# Designing a Binder for a Bacterial 4'-Phosphopantetheinyl Transferase Superfamily Protein

The target is a 4'-phosphopantetheinyl transferase superfamily protein from Bacteria.

Target sequence: MILWQQQASAPLAEALETLARHPELLHPDEIFASDGKARPGPSLAVRGLAKPLLVEALAGQGIELAACQISILPFNAPPEVRLPLALPPGLALHISLSHSGQRVLCLVVLEGRD

Starting binder: MKKKKVTLIINPVAEKLVFLAILDEDDNLLAMGLAILNEDGTFTAIGNSTLKEEDLKEVEEVYKKYV

Modelled complex:
């Protein structure tokens, strides 16, 4: 059962500018790659776009986390949401990130199983 | 009526759940939303979606080519 769902889209340039103004949207593990290679700008921007949605979804369940406490990893494979705590049993948090042309898009779904 | 070139995004999210988006040639967002992939290969838009029935039909036709 879908408990909460939101999607967002923005021009890439705007998403990059927002991220530059609000670096606290990113978790340290999203900023610093373990291999020292730079992460692609669109991949960072779309994560910044998704963070407010994740914060809102969790807040609706009484879970208060700042955006920098949530990581969306890995960068080179299908991304997963990683939290500093376990979700209550029966909750699943799904994410989809996309970049096409000059636009980034994301979707966040909170699914419940009862 | 003229056919316009669009970009279709079809991203699996979870079992039977897909994220659909449609962009025009200039990367303007035309529609997006969450959909259920039905057993017959059709899509049903759910939640806060701007996907219209004709959008879903177009996505279904493209999806069949890639499965």

The structures here are computed, and so is every verdict on binding; nothing was measured, and whether any of these designs really binds is unknown.

## Strand 3 and the middle of strand 2

Trial 1 changed four positions in the starting design, which served as the running best at the outset. Put simply, A14G/L17I/M32E/L34E is predicted to make this binder stick to the target far less tightly, so the starting design stayed in place. Binder Met32 had packed against target Gln7, Ala8 and Ser9, and Leu34 against Gln5, Leu107 and Val109. Ala14 had rested on His94, while Leu17 only grazed Ile2. The variant gave no trustworthy pose, so its new contacts are unknown. One plausible contributor is the pair of acidic side chains, since Glu34 would put charge against greasy Leu107 and Val109.

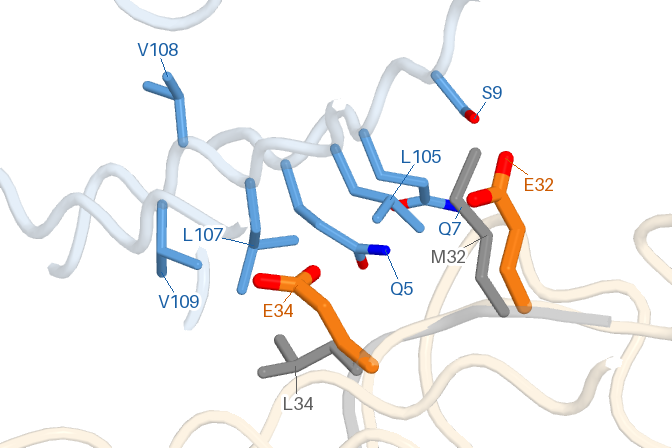
Close-up of M32E and L34E laid onto the earlier pose, with old side chains gray, new ones orange, and target residues including Gln5, Gln7, Leu107 and Val109 blue. Each close-up shows one of several predicted models, with close polar atoms joined by dashes; the text goes by what most predictions agree on, which may be fewer bonds.

Trial 2 changed one residue in strand 2. If F19M is engineered into this binder, the target is predicted to find it a tighter partner, and this design became the running best. Phe19 had covered Gln7, Ser96, Leu105, Cys106 and Leu107; Met19 kept only Ser96, Cys106 and Leu107. Its neighbors shifted too: binder Met32 gained Leu105 and Cys106 but lost Ser9, Ile9 lost Ser98, and the Asn11 side chain gained a hydrogen bond to the backbone of Leu97. Perhaps the slimmer, still greasy Met made room for Met32.

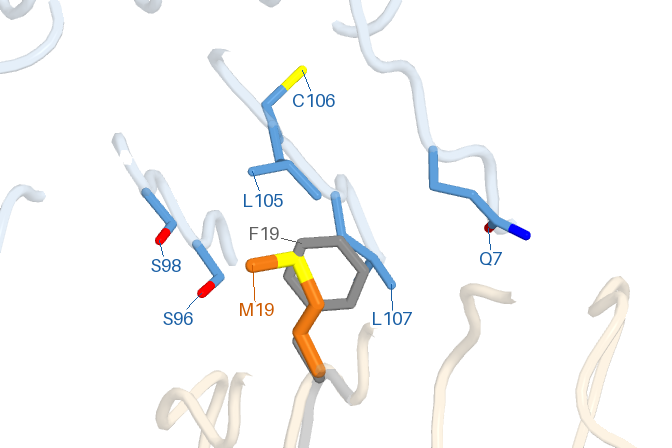
Close-up of F19M beside target residues Gln7, Ser96, Leu105, Cys106 and Leu107.

## The loop at 27 and 28, and the edge near Ile2

Trial 3 spread four mutations over strand 1 and two loops. For V13A/D27N/N28K/N48Q, predicted binding to the target is much lower, and the F19M design remained the running best. There, Val13 packed on Leu107 and Val109, and Asp27 touched Gly101, with a side-chain hydrogen bond to the backbone of Gln102 and a backbone one to Arg103. Asn28 lay lightly near Arg103, and the backbone of Asn48 bonded to Gln5 and Gln7. No reliable pose emerged for the variant. Lys28 would bring positive charge close to Arg103, which may have hurt, but the four mutations cannot be separated.

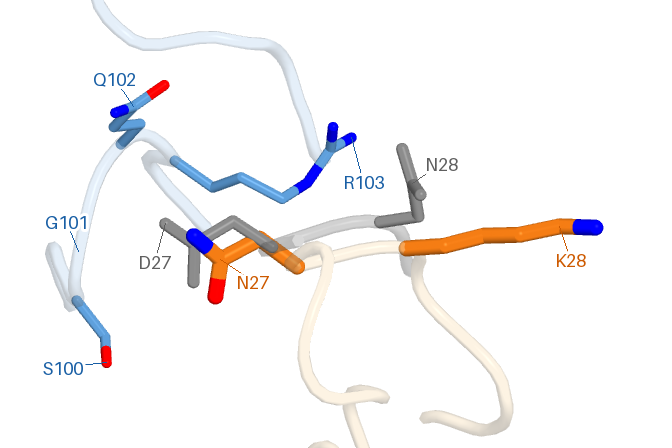
Close-up of D27N and N28K near target residues Ser100, Gly101, Gln102 and Arg103.

Trial 4 returned to that loop with a single mutation. The D27H variant's predicted affinity probably stays level with the running best, so it was not carried forward. His27 still packed on Gly101 and kept its backbone hydrogen bond to Arg103, but the side-chain bond to the backbone of Gln102 was gone. That bond seems to have added little to the prediction.

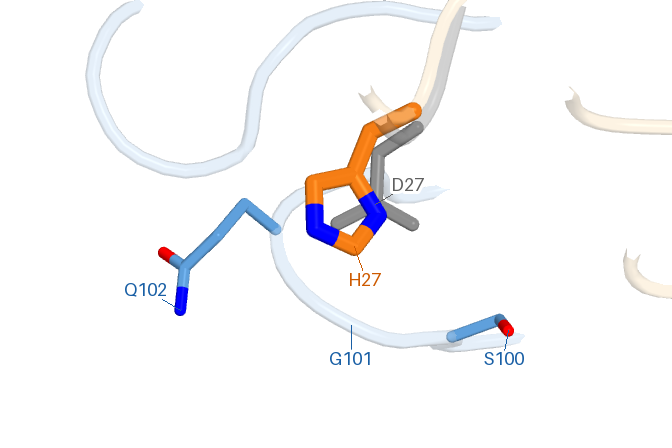
Close-up of D27H with target residues Ser100, Gly101 and Gln102.

Trial 5 moved to the start of strand 2. With L17Y, the binder is expected to bind just as tightly, and the running best did not change. Leu17 had only brushed Ile2, whereas the larger Tyr17 packed against it. The contacts do not show why this extra touch brought no predicted gain.

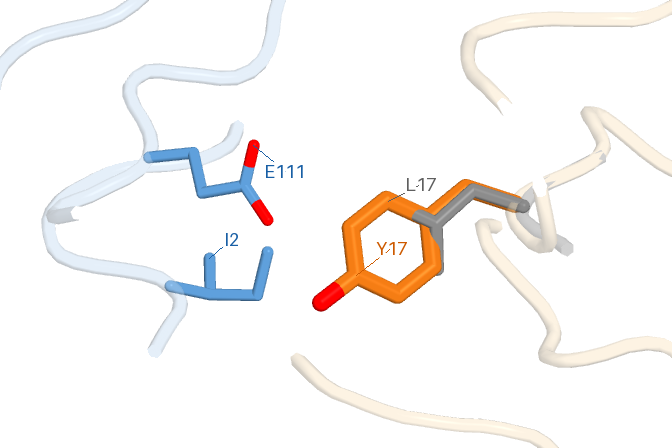
Close-up of L17Y with target residues Ile2 and Glu111.

## Strand 1 and the loop at 46 and 47

Trial 6 combined two strand 1 mutations with one in strand 3 and one in a loop. Once N11M/V13I/M32L/G47R is introduced, the interaction between this binder and the target is predicted to weaken greatly, so the mutations were dropped. Asn11 had bonded through its side chain to Ser96 and to the backbone of Leu97. Val13 had packed on Leu107 and Val109, and Met32 on Gln7, Leu105 and Cys106, while Gly47 sat lightly by Gln5. With no dependable pose, the fate of these contacts is unknown. Arg47 adds bulk and charge where there was only a glycine, a possible but unproven contributor.

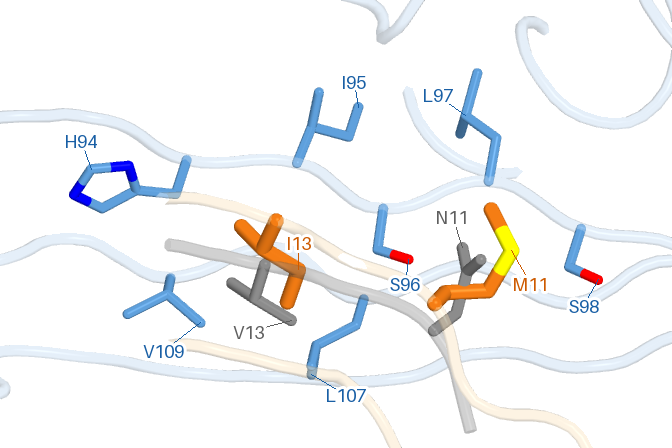
Close-up of V13I and N11M with target residues including His94, Ser96, Leu97, Leu107 and Val109.

Trial 7 trimmed a loop residue. Put simply, I46V is predicted to make this binder stick to the target just as before, and the running best was kept. Ile46 had grazed Ile2 and Gln5; Val46 packed on Ile2. Both are branched, greasy side chains, which may be why little changed.

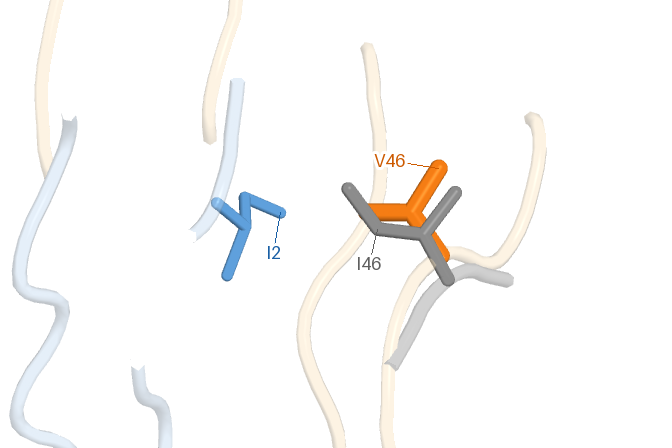
Close-up of I46V with target residue Ile2.

Trial 8 removed a side chain from strand 1. If N11G is engineered into this binder, the target is predicted to find it an unchanged partner, so Asn11 stayed. Gly11 lost the hydrogen bonds to Ser96 and to the backbone of Leu97, leaving a light touch on Ser96. In this setting, those two bonds appear dispensable.

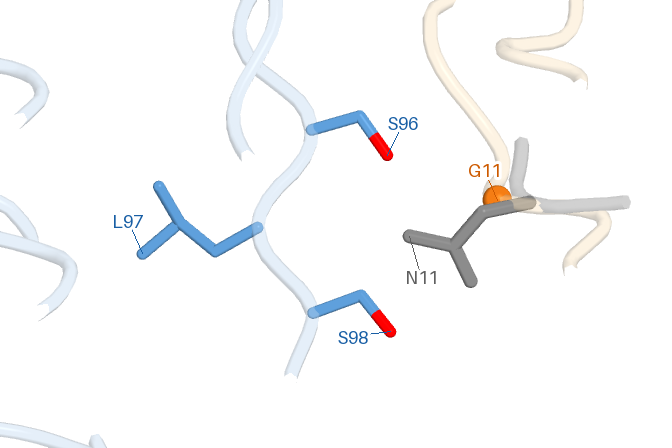
Close-up of N11G with target residues Ser96, Leu97 and Ser98.

Trial 9 paired a strand 1 mutation with one at the loop position just visited. For I9R/I46F, predicted binding to the target is much lower, and neither was kept. Ile9 had packed on Ser100 and Leu105, and Ile46 had lightly touched Ile2 and Gln5. The variant's pose was too uncertain to read. Arg9 would set a charged side chain against greasy Leu105, a likely problem, although Phe46 may share the blame.

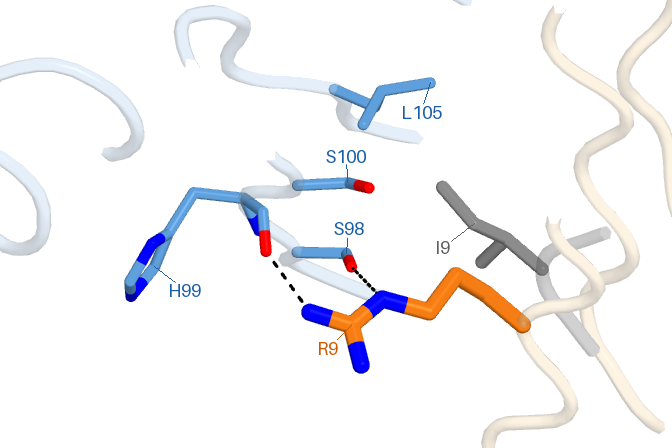
Close-up of I9R with target residues Ser98, His99, Ser100 and Leu105.

## Strand 2 again, with residues around it

Trial 10 put Phe back at position 19 alongside three mutations at positions with no steady target contact. The L8I/M19F/E25K/E39D variant's predicted affinity probably stays level with the running best, so Met19 remained. Phe19 regained Gln7 and Leu105, and Met32 regained Ser9. In exchange, Met32 lost Leu105 and Cys106, and Ile9 lost Leu105. These gains and losses may roughly cancel, though the company of three other mutations leaves the effect of Phe19 itself open.

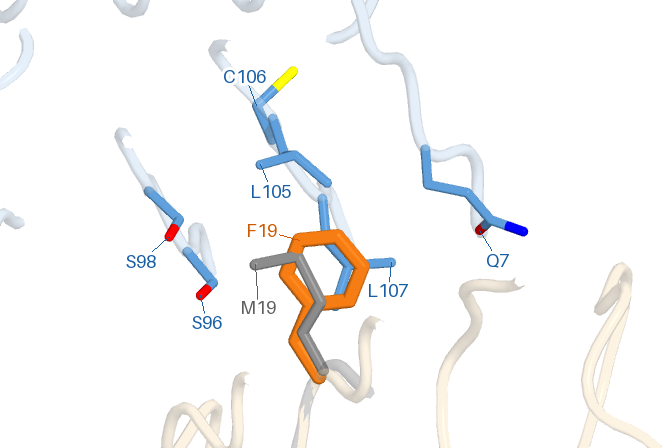
Close-up of M19F with target residues including Gln7, Ser96, Leu105, Cys106 and Leu107.

Trial 11 altered strand 2 and three loop positions. With M19A/N28W/L29S/N48H, the binder is expected to bind far less tightly, and the running best held. Met19 had packed on Ser96, Cys106 and Leu107, and Leu29 on Arg103. Asn28 had skimmed Arg103, and the Asn48 backbone had bonded to Gln5 and Gln7. The model reached no confident arrangement. Ala19 offers much less greasy surface than Met, which could contribute, but with four mutations made together it cannot be singled out.

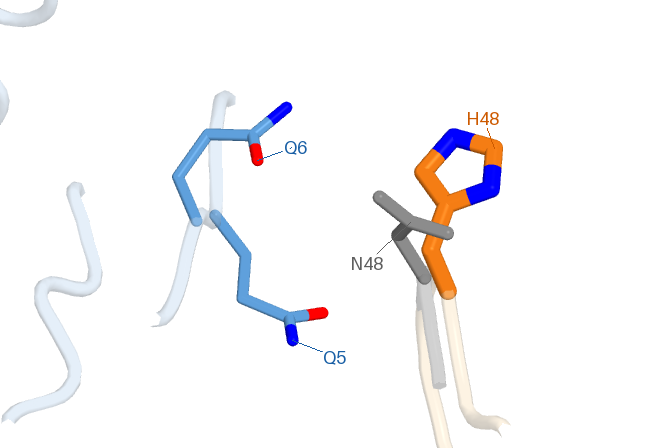
Close-up of N48H laid onto the earlier pose, with target residues Gln5 and Gln6.

## Leu34 and the residues facing Arg103

Trial 12 tested strand 3 with one mutation. Once L34I is introduced, the interaction between this binder and the target is predicted to weaken greatly, so Leu34 was retained. Leu34 had packed on Ile2, Gln5, Leu107 and Val109; Ile34 kept all but Val109. Elsewhere, Ile46 gained Ile2 and Asn11 lost its bond to Ser96. The changed side-chain shape may fit less well, but these modest contact changes do not fully explain so large a drop.

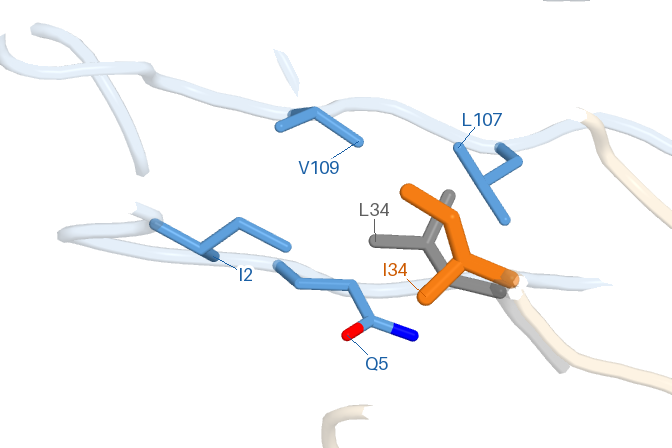
Close-up of L34I with target residues Ile2, Gln5, Leu107 and Val109.

Trial 13 changed two strand 1 residues and two loop residues. Put simply, I9Y/N11E/D27K/L29I is predicted to make this binder stick to the target far less tightly, and all four were discarded. Ile9 had packed on Ser100 and Leu105, Asn11 had bonded to Ser96 and the Leu97 backbone, Asp27 had held Gly101, Gln102 and Arg103, and Leu29 had covered Arg103. No pose was firm enough to compare. Lys27 would replace a negative charge with a positive one beside Arg103, so repulsion is one possible factor.

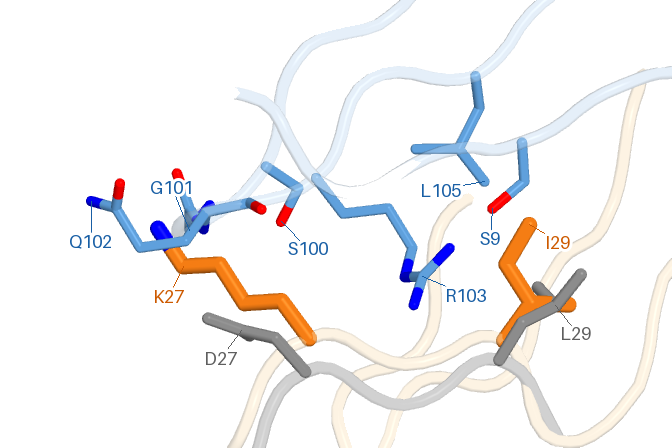
Close-up of L29I and D27K laid onto the earlier pose, with target residues including Gly101, Gln102, Arg103 and Leu105.

Trial 14 joined a strand 2 mutation to a loop mutation. If L23I/S49G is engineered into this binder, the target is predicted to find it a tighter partner, and both mutations were carried forward. Leu23 had only skimmed Ser100, Arg103 and Leu105; Ile23 packed firmly on Arg103 and Leu105. Position 49 stayed lightly beside Gln7, and Asp27 gained packing on Gln102. The fuller greasy contact at 23 may help, but S49G was never tested apart from it.

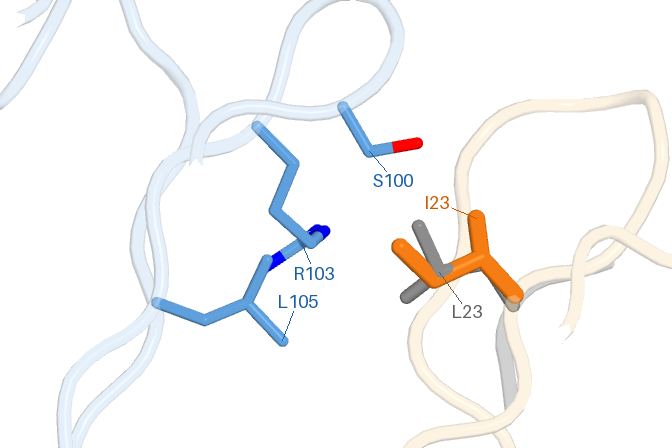
Close-up of L23I with target residues Ser100, Arg103 and Leu105.

Trial 15 made one loop mutation in this new running best. For L29Q, predicted binding to the target is lower, so Leu29 stayed. Leu29 had packed on Arg103; Gln29 gave that up for a hydrogen bond to Ser9. Val13 also gained Ser96, and Asp27 gained packing on Arg103. Greasy cover over Arg103 was apparently worth more here than the new polar contact.

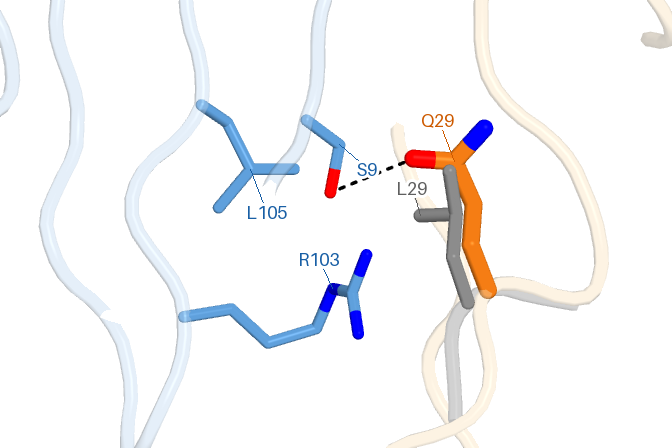
Close-up of L29Q with target residues Ser9, Arg103 and Leu105.

Trial 16 combined mutations in strand 1, two loops and the helix. The N11S/D27H/N48K/E58L variant's predicted affinity probably rises above the running best, and all four were carried forward. Ser11 kept Asn11's side-chain bonds to Ser96 and the Leu97 backbone, and added a backbone bond to Ser96. His27 lost the side-chain bond to the Gln102 backbone but still packed on Gln102 and kept its backbone bond to Arg103. Asn48 had bonded to Gln5 through its backbone and to the Gln5 backbone through its side chain; Lys48 used its backbone to reach Gln5 and Gln7. Position 58 had no steady contact before or after. Val13 gained Ser96 and Met19 gained Leu105. The added bonds may help, but no single mutation can claim the gain.

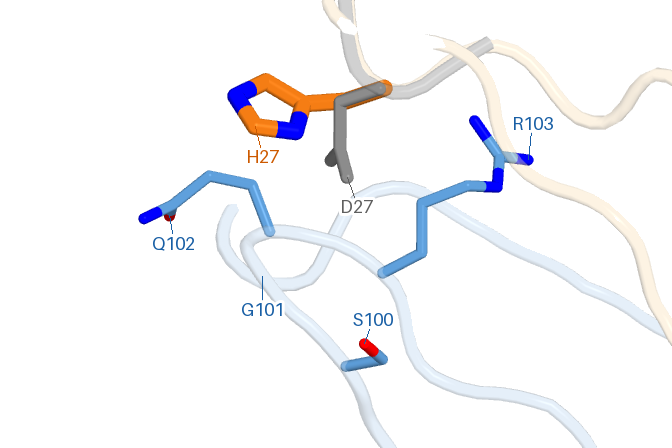
Close-up of D27H with target residues Ser100, Gly101, Gln102 and Arg103.

## Pro12, Ala21 and Met32

Trial 17 changed all three strands and a loop. With P12G/A21R/M32A/G47D, the binder is expected to bind far less tightly, so the running best was left alone. Pro12 had made a backbone hydrogen bond to Ser96, and Met32 had packed on Gln7, Ala8 and Leu105. Ala21 had lightly met Leu105, and Gly47 had done the same with Gln5. The variant's pose could not be trusted. Arg21 would bring a large charged side chain close to greasy Leu105, one possible reason among several.

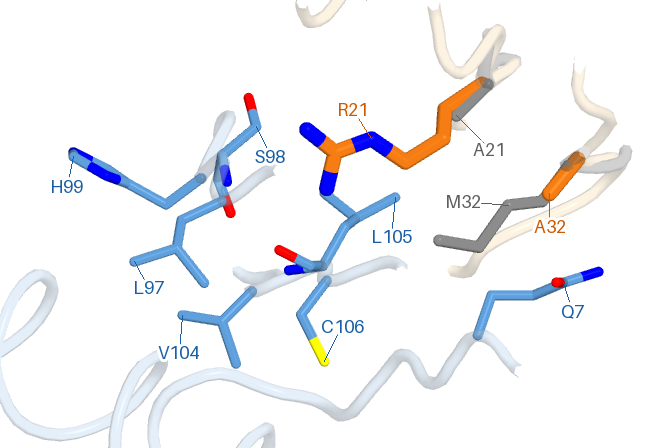
Close-up of M32A and A21R laid onto the earlier pose, with target residues including Gln7, Ser98, Leu105 and Cys106.

The overall best is the design from trial 16, carrying F19M, L23I/S49G and N11S/D27H/N48K/E58L. It is predicted to bind far better than the starting design.

Final design: MKKKKVTLIISPVAEKLVMLAIIDEDHNLLAMGLAILNEDGTFTAIGKGTLKEEDLKLVEEVYKKYV

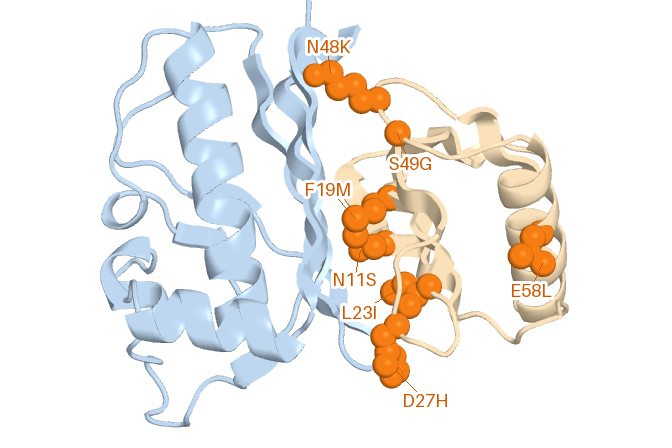
The whole final complex, with the target pale blue, the binder pale orange, and side chains that differ from the starting design shown as orange spheres.

## What this target wants from a binder

The predictions favor a greasy core facing Gln5, Gln7 and the stretch from Leu105 to Val109. Leu34 has the clearest support, because Ile alone was much worse there. Met32 also looks worth keeping, though Glu, Leu and Ala were tried only within groups. Position 19 wants a sizeable greasy side chain: Met improved on Phe when tested alone, yet Phe came out level in a later group, so that preference is not firm.

Around Arg103, Leu29 is favored over Gln, and Ile23 looks promising, with S49G sharing its credit. Position 27 tolerates Asp or His; Lys there is a doubtful choice, seen only in a failed group. In strand 1, Ile9 and Val13 are sensible greasy choices, while position 11 is forgiving, accepting Gly and, in a successful group, Ser. Backbone hydrogen bonds from Pro12 and position 48 complete the final interface.

Positions 17 and 46 tolerated L17Y and I46V without predicted gain. The main things to avoid are charge aimed at the greasy core and shrinking the side chains that fill it. Most evidence for both cautions comes from grouped mutations, so each deserves a test on its own.